# Antibody Fv variants against a Sphingobium nuclear transport factor 2 family protein

The target was a nuclear transport factor 2 family protein from Sphingobium: MSREESAVEAIRNLKGRYFRVIDTKCFDELHDMLTEDAYFDLDDIVDRGPDGSILAPAQLAELFPGNQPAVVRGRADMVAFITAALSPVISIHHGFTPEIEVEGDSAKAIWPMEDIFFERAPPHGRIRQAYGHYVDVYRREGGVWRIAGQSLSFLHQRWFGKEGQAK

The starting heavy (HC) and light (LC) chains, each numbered sequentially: VH: QVQLVQSGAEVKKPGSSVKVSCKASGYTFTSYFMHWVRQAPGQGLEWIGWIIPRSGTTEYNEKFKGKATITADESTNTAYMELSSLRSEDTAVYYCARDYGYSALAYWGQGTLVTVSS VL: DIQMTQSPSTLSASVGDRVTITCRSSQSSPLRRVNNNLEWYQQKPGKAPKLLIYKAKRLLSGVPARFSGSGSGTEFTLTISSLQPDDFATYYCFQEYLFKYTFGQGTKVEVK

Computed backbone of the complex, before any changes:
């Protein structure tokens, strides 16, 4: 197996592990998967008003007041953000066949994806489904591939009312 | 308020070295990339490289590998760029710049003129 | 090495004109062709560059709405819908891929 083929396999396993970890709420495992400077770019999924301020989602409006990019920077802040966002819900993230390019100790991937959120309290009403892409970057540090950045975009999303009814 | 204040102009002889400083304030220095960019007289902009101050991780434009060395000092919130084996073609204004959100350089130092002449 | 080529190198225009500047990558791969990590900078003589647009199309806060950006991967465009006196300057594109960065050579917009 060539060095490039080995890297592609490691990156596939890493992203799959990332989805399992966040969906099973094993958030402490995230630290080893991220570079120290890792980022989560959510600026493509926010709704902005005429003055450029974020209107939705509310968590991002609170974290990024005014007209600034919705980009969570740094491993610690990224873990904290994901933990806060996913702890109150049952989340299911699916990634599909990626496009991956490797250049030395760096790589980029595009992951088709979907996610589905349900309320954590019974009867577990559906909250949201979203469909789109992760655009990820990776670095190999000390022989280990880590996520150096993620950018999320949605082609479509649906919000549901109480008990999982479509809005 | 983000500010990047660079060291003053330098006049150097060919074959010597120079170390330009960039003192940062108004933000958490260790959390953002610091870039170095140069502009020779009458010429365009050239990217030299960046550093992540917390880890010391760097990346360079291939043209400047072995020529430029980028470092950072967390205790003084200062980034440095050292150029070795100076030649007349290294005469330029050198800028430090901080990213705004990943790759966007919204905050720039005032520039440091380095003149290499015999 | 990735080269970014801007065209035109120099552009003569009058106030009120629509100005279009393009920036092209010299190399391509499937993921490079869809990369949108590109910025546009304005620079006036004796001053540091000023960021106008990032992520190909996102206008920085405080930048006039007459500026717009478009494109992806191998070709990007900066448009000034109605040129103003303050817009006579040199413009640079700046592209990132896998943590490496490249400036275009610049486009000088000057009075006709």
């Amino acid at each position: 197996m060539s060095r490039e083929e080995s890297a592609v396999e490691a990156i596939r396993n890493l992203k799959g592990r990332y989805f399992r970890v966040i969906d099973t709420k094993c958030f402490d495992e995230l630290h080893d998967m991220l570079t120290e400077d890792a980022y989560f770019d959510l600026d493509d999924i926010v709704d902005r008003g005429p003055d450029g301020s974020i209107l939705a989602p509310a968590q991002l409006a609170e974290l990024f007041p005014g007209n600034q990019p919705a980009v969570v920077r740094g491993r610690a802040d990224m873990v904290a953000f994901i933990t806060a966002a996913l702890s109150p819900v049952i989340s299911i993230h699916h990634g599909f066949t990626p496009e991956i390019e490797v250049e030395g100790d760096s790589a980029k991937a595009i992951w088709p994806m979907e996610d589905i959120f349900f309320e954590r309290a019974p009867p577990h009403g559906r909250i949201r489904q979203a469909y789109g892409h992760y655009v990820d970057v990776y670095r190999r540090e000390g022989g280990v591939w880590r996520i150096a950045g993620q950018s999320l975009s949605f082609l479509h999303q649906r919000w549901f009312g109480k008990e999982g009814q479509a809005k | 308020q983000v500010q990047l204040v660079q060291s003053g102009a330098e006049v150097k002889k060919p074959g010597s070295s120079v170390k330009v400083s960039c003192k940062a304030s108004g933000y958490t220095f260790t959390s953002y990339f610091m870039h170095w960019v140069r502009q020779a007289p009458g010429q365009g902009l050239e990217w030299i490289g960046w550093i992540i101050p917390r880890s010391g991780t760097t990346e360079y434009n291939e043209k400047f590998k072995g020529k430029a060395t980028i470092t950072a000092d967390e205790s003084t919130n200062t980034a440095y760029m050292e150029l070795s084996s100076l030649r007349s073609e290294d005469t330029a204004v050198y800028y430090c710049a901080r990213d705004y959100g990943y790759s966007a350089l919204a905050y720039w130092g005032q520039g440091t003129l380095v003149t290499v002449s015999s | 090495d990735i080269q970014m080529t801007q065209s035109p190198s120099t552009l003569s225009a009058s106030v009120g004109d629509r100005v279009t500047i393009t920036c092209r990558s010299s190399q391509s791969s499937p993921l490079r062709r869809v990369n949108n990590n590109l910025e546009w900078y304005q620079q006036k003589p004796g001053k540091a560059p000023k960021l106008l647009i990032y992520k190909a199309k996102r206008l920085l806060s405080g930048v006039p709405a007459r500026f717009s950006g478009s494109g992806s991967g191998t070709e990007f465009t900066l448009t000034i819908s109605s040129l103003q006196p303050d817009d006579f300057a040199t413009y640079y594109c700046f592209q990132e891929y896998l943590f490496k960065y490249t400036f275009g050579q610049g486009t000088k917009v000057e009075v006709k």

All structures and effects on binding described here are predictions from a model, not measurements.

## LC L31N and LC F99L

With LC L31N and LC F99L, the modelled interface deteriorated sharply from that of the starting design, the first reference. In CDR-L1, L31 had rested against target E99, I100, E101, K108 and I110, with a backbone hydrogen bond to E101. In CDR-L3, F99 had covered target V137, R139 and A148. The variant could not be placed reliably, so its contacts are unknown. Both substitutions removed nonpolar surface, a plausible cost, but their effects could not be separated.

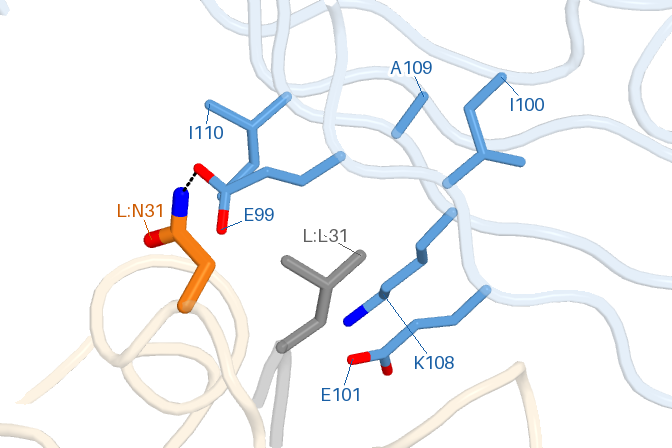
LC L31N beside target E99, I100, E101, K108, A109 and I110, with the old side chain gray, the new one orange and target residues blue. These views use one predicted model apiece and draw its polar contacts as dashes; the text counts only contacts that most of the models share.

## HC D99K

The single CDR-H3 substitution HC D99K also caused a large deterioration of the modelled interface. The aspartate had formed a salt bridge with target R73, and no dependable binding geometry emerged with lysine. Reversing the charge presumably replaced attraction with repulsion.

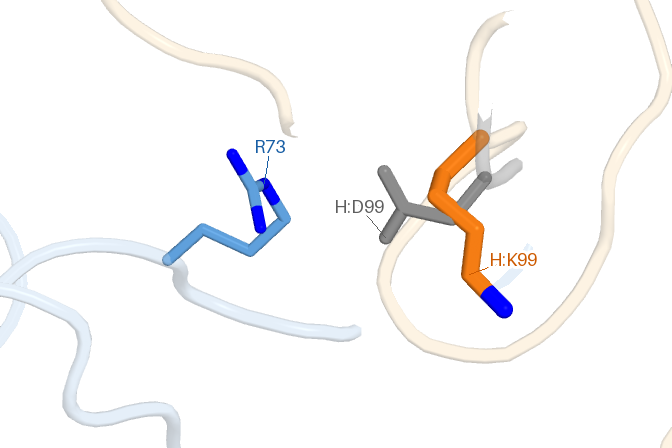
HC D99K beside target R73.

## HC S31K

HC S31K, in CDR-H1, improved the modelled interface and became the reference. Serine had only grazed target R73. Lysine formed a salt bridge with target D77 and hydrogen bonded to R73 through backbone groups on both sides. Its length and charge probably brought an unused carboxylate within reach, outweighing the contact lost between LC F99 and target A148.

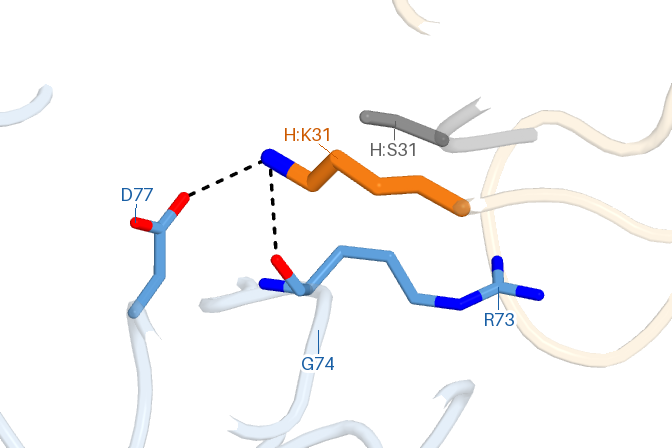
HC S31K with target R73, G74 and D77.

## HC I52Y and HC Y102P

The modelled interface improved again when HC I52Y was paired with HC Y102P, and both were carried forward. In CDR-H2, isoleucine had made only marginal contact with target D37 and R139, whereas tyrosine lay against E36, D37 and R73. In CDR-H3, proline retained contact with target Y39 but gave up the old tyrosine's contact and hydrogen bond with D41.

Elsewhere, HC S55 reached target E36, and LC Y54 and R58 gained hydrogen bonds to target D43, while HC R54 lost its salt bridge to E36. The broader ring at HC 52 and a stiffer CDR-H3 could each have helped.

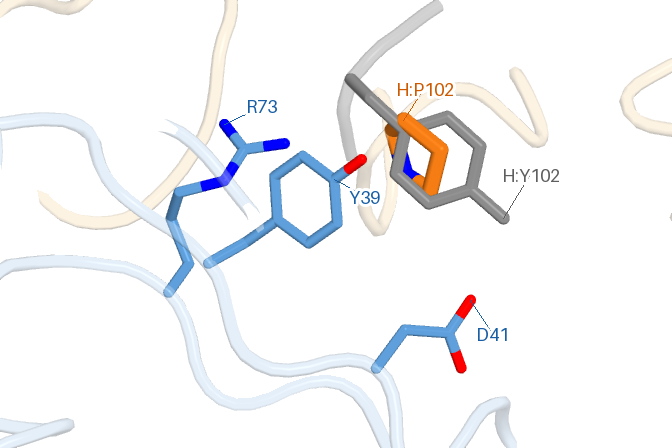
HC Y102P with target Y39, D41 and R73.

## HC Y52F, HC Y100F and LC Y54L

Combining HC Y52F, HC Y100F and LC Y54L made the modelled interface deteriorate. The phenylalanines kept the tyrosines' neighbours: target E36, D37 and R73 for HC 52, and Q68 and P69 for HC 100. Leucine at the LC framework position lost a hydrogen bond to target D43 and contact with P69, and LC R58 lost its salt bridge to target D44. These losses offered the most visible explanation, although the missing HC hydroxyls may also have mattered.

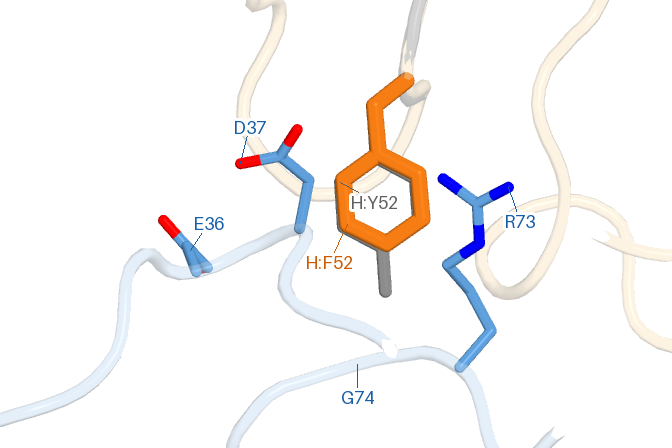
HC Y52F with target E36, D37, R73 and G74.

## HC G101S, LC A56V and LC Y97W

The variant carrying HC G101S, LC A56V and LC Y97W improved the modelled interface and replaced the reference. In CDR-L3, tryptophan kept the tyrosine's contact with target K108 and also lay against E103, hydrogen bonding to it. An indole suits such a site, offering a broad face and an NH donor.

HC S101 settled against target P69, where glycine had merely brushed V71 and R73. LC 56 had no persistent target contact before or after. HC Y32 gained contact with target R73 and HC Y100 a backbone hydrogen bond to it, while LC Y54 let go of target D43 and P69. No substitution could be credited alone.

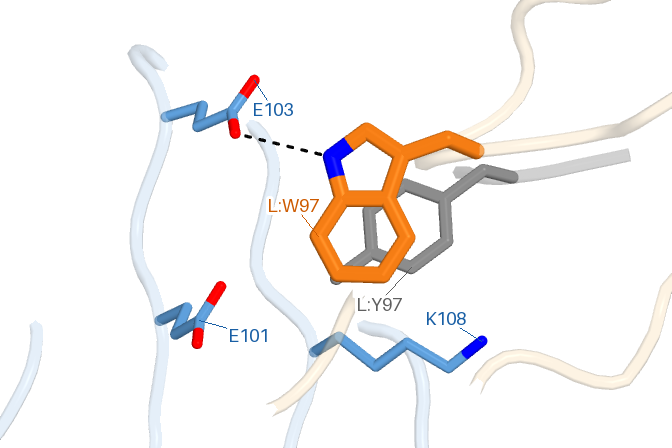
LC Y97W with target E101, E103 and K108.

## HC Y52V

On its own, HC Y52V led to a deterioration of the modelled interface. Valine still touched target D37, by now the tyrosine's only steady partner, but the backbone hydrogen bond from HC Y100 to target R73 disappeared. The larger side chain may have helped position the neighbouring loop.

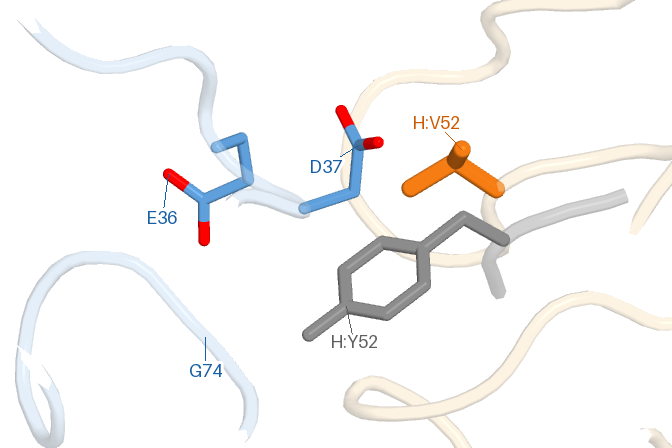
HC Y52V with target E36, D37 and G74.

## HC Y100S and LC L31R

HC Y100S together with LC L31R produced a far poorer modelled interface. Serine scarcely reached target P69, and the backbone bond to R73 was lost. Arginine surrendered the leucine's whole patch, keeping only a faint contact with target E99, and LC R32 lost its salt bridge to target E103. Despite the nearby glutamates, this site appeared to favor a compact hydrophobic group over a long cation.

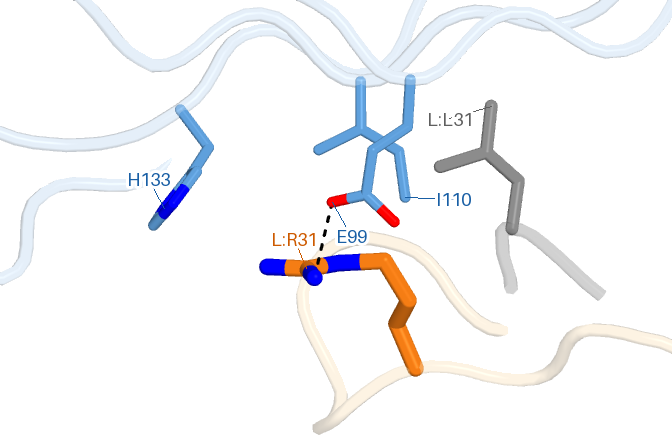
LC L31R with target E99, I110 and H133, the old binder laid onto the new pose.

## LC P30K and LC Y54H

The modelled interface deteriorated with LC P30K and LC Y54H. Lysine remained as peripheral to target E101 as proline had been, and histidine exchanged a slight contact with target D43 for one with P69. These local changes explained little. The cost may have been indirect, since HC Y32 and Y100 lost their interactions with target R73, and LC L31 slipped off target I100.

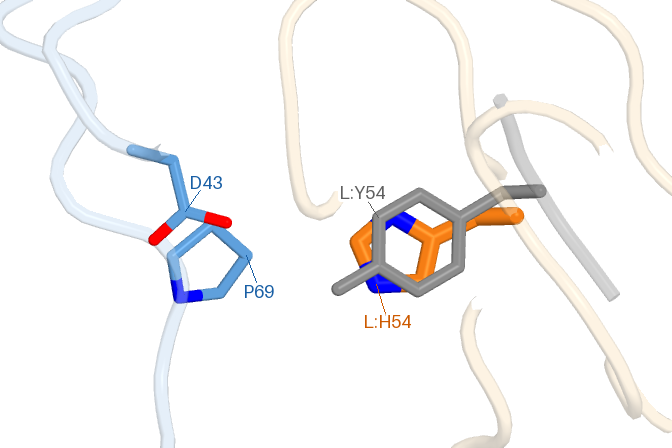
LC Y54H with target D43 and P69.

## HC Y100S and LC R32K

Pairing HC Y100S with LC R32K also left the modelled interface poorer. Lysine preserved the salt bridge to target E103, while serine again lost close contact with target P69 and the backbone bond to R73. The decline was smaller than when Y100S accompanied LC L31R, suggesting that L31R had added substantial harm.

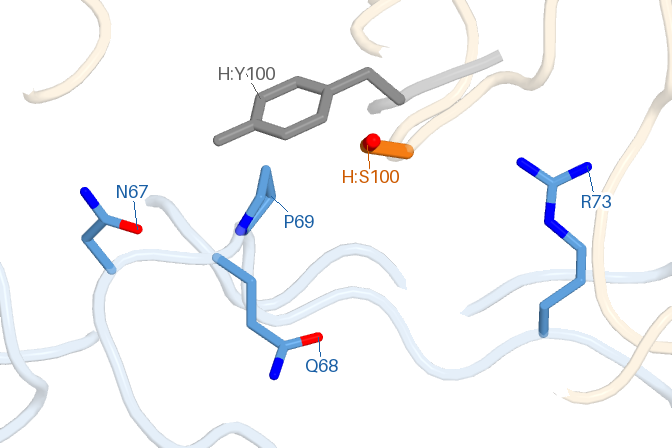
HC Y100S with target N67, Q68, P69 and R73.

## HC Y100I, LC S29E and LC S61Q

A deterioration of the modelled interface followed HC Y100I, LC S29E and LC S61Q. Isoleucine maintained both the contact with target P69 and the backbone bond to R73. The LC serines, however, lost their hydrogen bonds: Q61 simply leaned on target N67, and E29 placed a negative charge beside target E101. That repulsion was a likely contributor, though it was not tested alone.

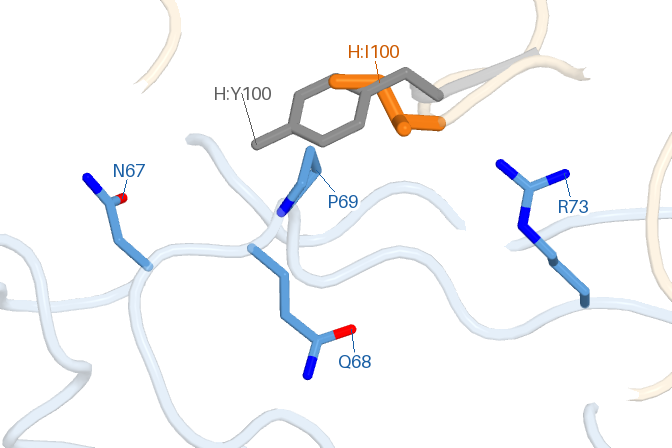
HC Y100I with target N67, Q68, P69 and R73.

## HC Y52F and HC S101G

When HC Y52F was joined by the reversion HC S101G, the modelled interface deteriorated. Phenylalanine touched target E36 and R73 as well as D37, but glycine only skimmed P69, V71 and R73. HC Y32 and Y100 lost their hold on target R73. A more flexible CDR-H3 might have been responsible, as might the absent hydroxyl at HC 52.

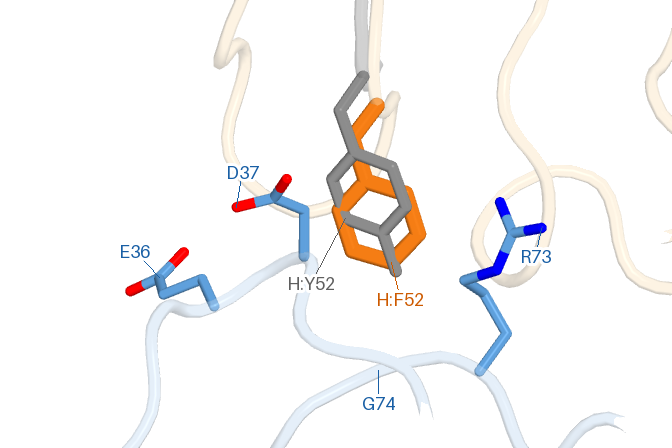
HC Y52F with target E36, D37, R73 and G74.

## HC Y32E, LC L31W and LC F99T

With HC Y32E, LC L31W and LC F99T, the modelled interface deteriorated greatly. Glutamate turned the tyrosine's contact with target R73 into a salt bridge. Tryptophan covered much of the leucine's site and reached target A109, but lost I100 and the backbone bond to E101. Adjacent LC S29 and R32 lost their bonds to target E101 and E103, as though the bulky ring had displaced CDR-L1. Threonine all but abandoned the phenylalanine's patch of target S106, V137, R139 and A148. The new ion pair evidently could not compensate.

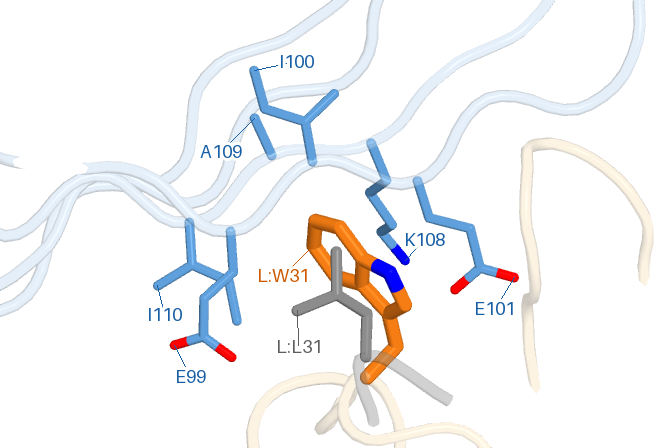
LC L31W with target E99, I100, E101, K108, A109 and I110.

## HC R54S and LC P30G

HC R54S and LC P30G left the modelled interface essentially unchanged, and the reference was retained. Serine hydrogen bonded to target E36, which arginine had simply rested against, and glycine stayed marginal to target E101. LC L31 traded target I100 for A109, and LC S29 lost its bond to target E101. Gains and losses apparently balanced.

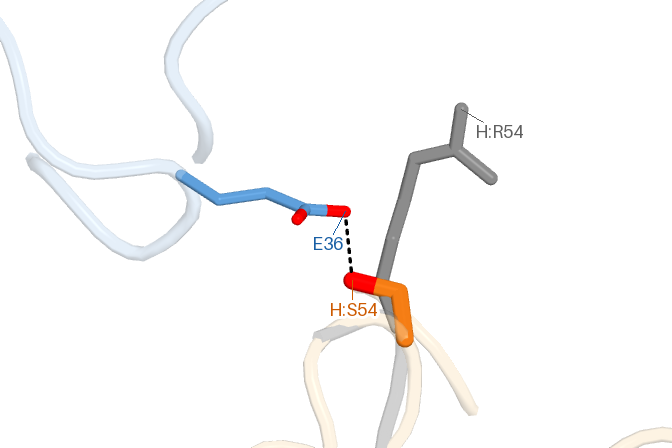
HC R54S beside target E36.

## What the predictions favor

The best design carried HC S31K, I52Y, G101S and Y102P with LC A56V and Y97W. Its modelled interface was confidently placed and far better than the starting one.

Its sequence was: VH: QVQLVQSGAEVKKPGSSVKVSCKASGYTFTKYFMHWVRQAPGQGLEWIGWIYPRSGTTEYNEKFKGKATITADESTNTAYMELSSLRSEDTAVYYCARDYSPSALAYWGQGTLVTVSS VL: DIQMTQSPSTLSASVGDRVTITCRSSQSSPLRRVNNNLEWYQQKPGKAPKLLIYKVKRLLSGVPARFSGSGSGTEFTLTISSLQPDDFATYYCFQEWLFKYTFGQGTKVEVK

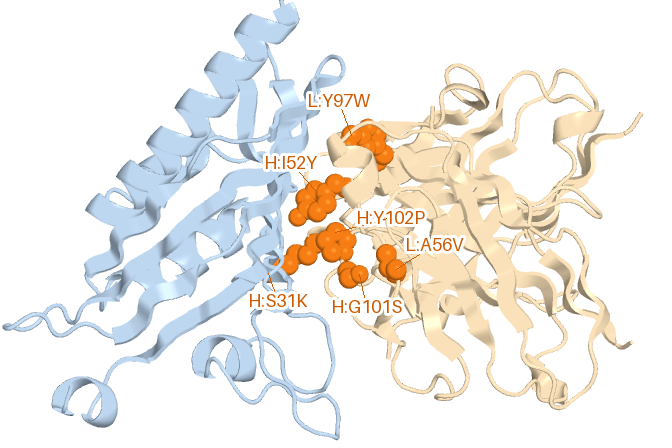
The whole final complex, with the target pale blue, the binder pale orange and side chains that differ from the start as orange spheres.

On the HC, the predictions favored an acid at 99 facing target R73, lysine at 31 reaching target D77, and tyrosine at 52 over target D37. Each was supported by a single substitution. HC Y100, S101 and P102 covered target P69, Y39 and V71, although the evidence for them came from combined changes.

On the LC, also judged from combinations, the preferred residues were leucine at 31 near target I100 and I110, phenylalanine at 99 over target V137 and A148, and tryptophan at 97 against target E103 and K108. Cations at LC 32, 55 and 58 complemented target E103, D41, D43 and D44, while serines at LC 29 and 61 bonded to target E101 and N67.

The predictions argued against a positive charge at HC 99, an acid at LC 29, polar or oversized residues at LC 31, and smaller side chains at HC 52, HC 100 or LC 99. HC 54 and LC 30 appeared more tolerant, at least of serine and glycine introduced together.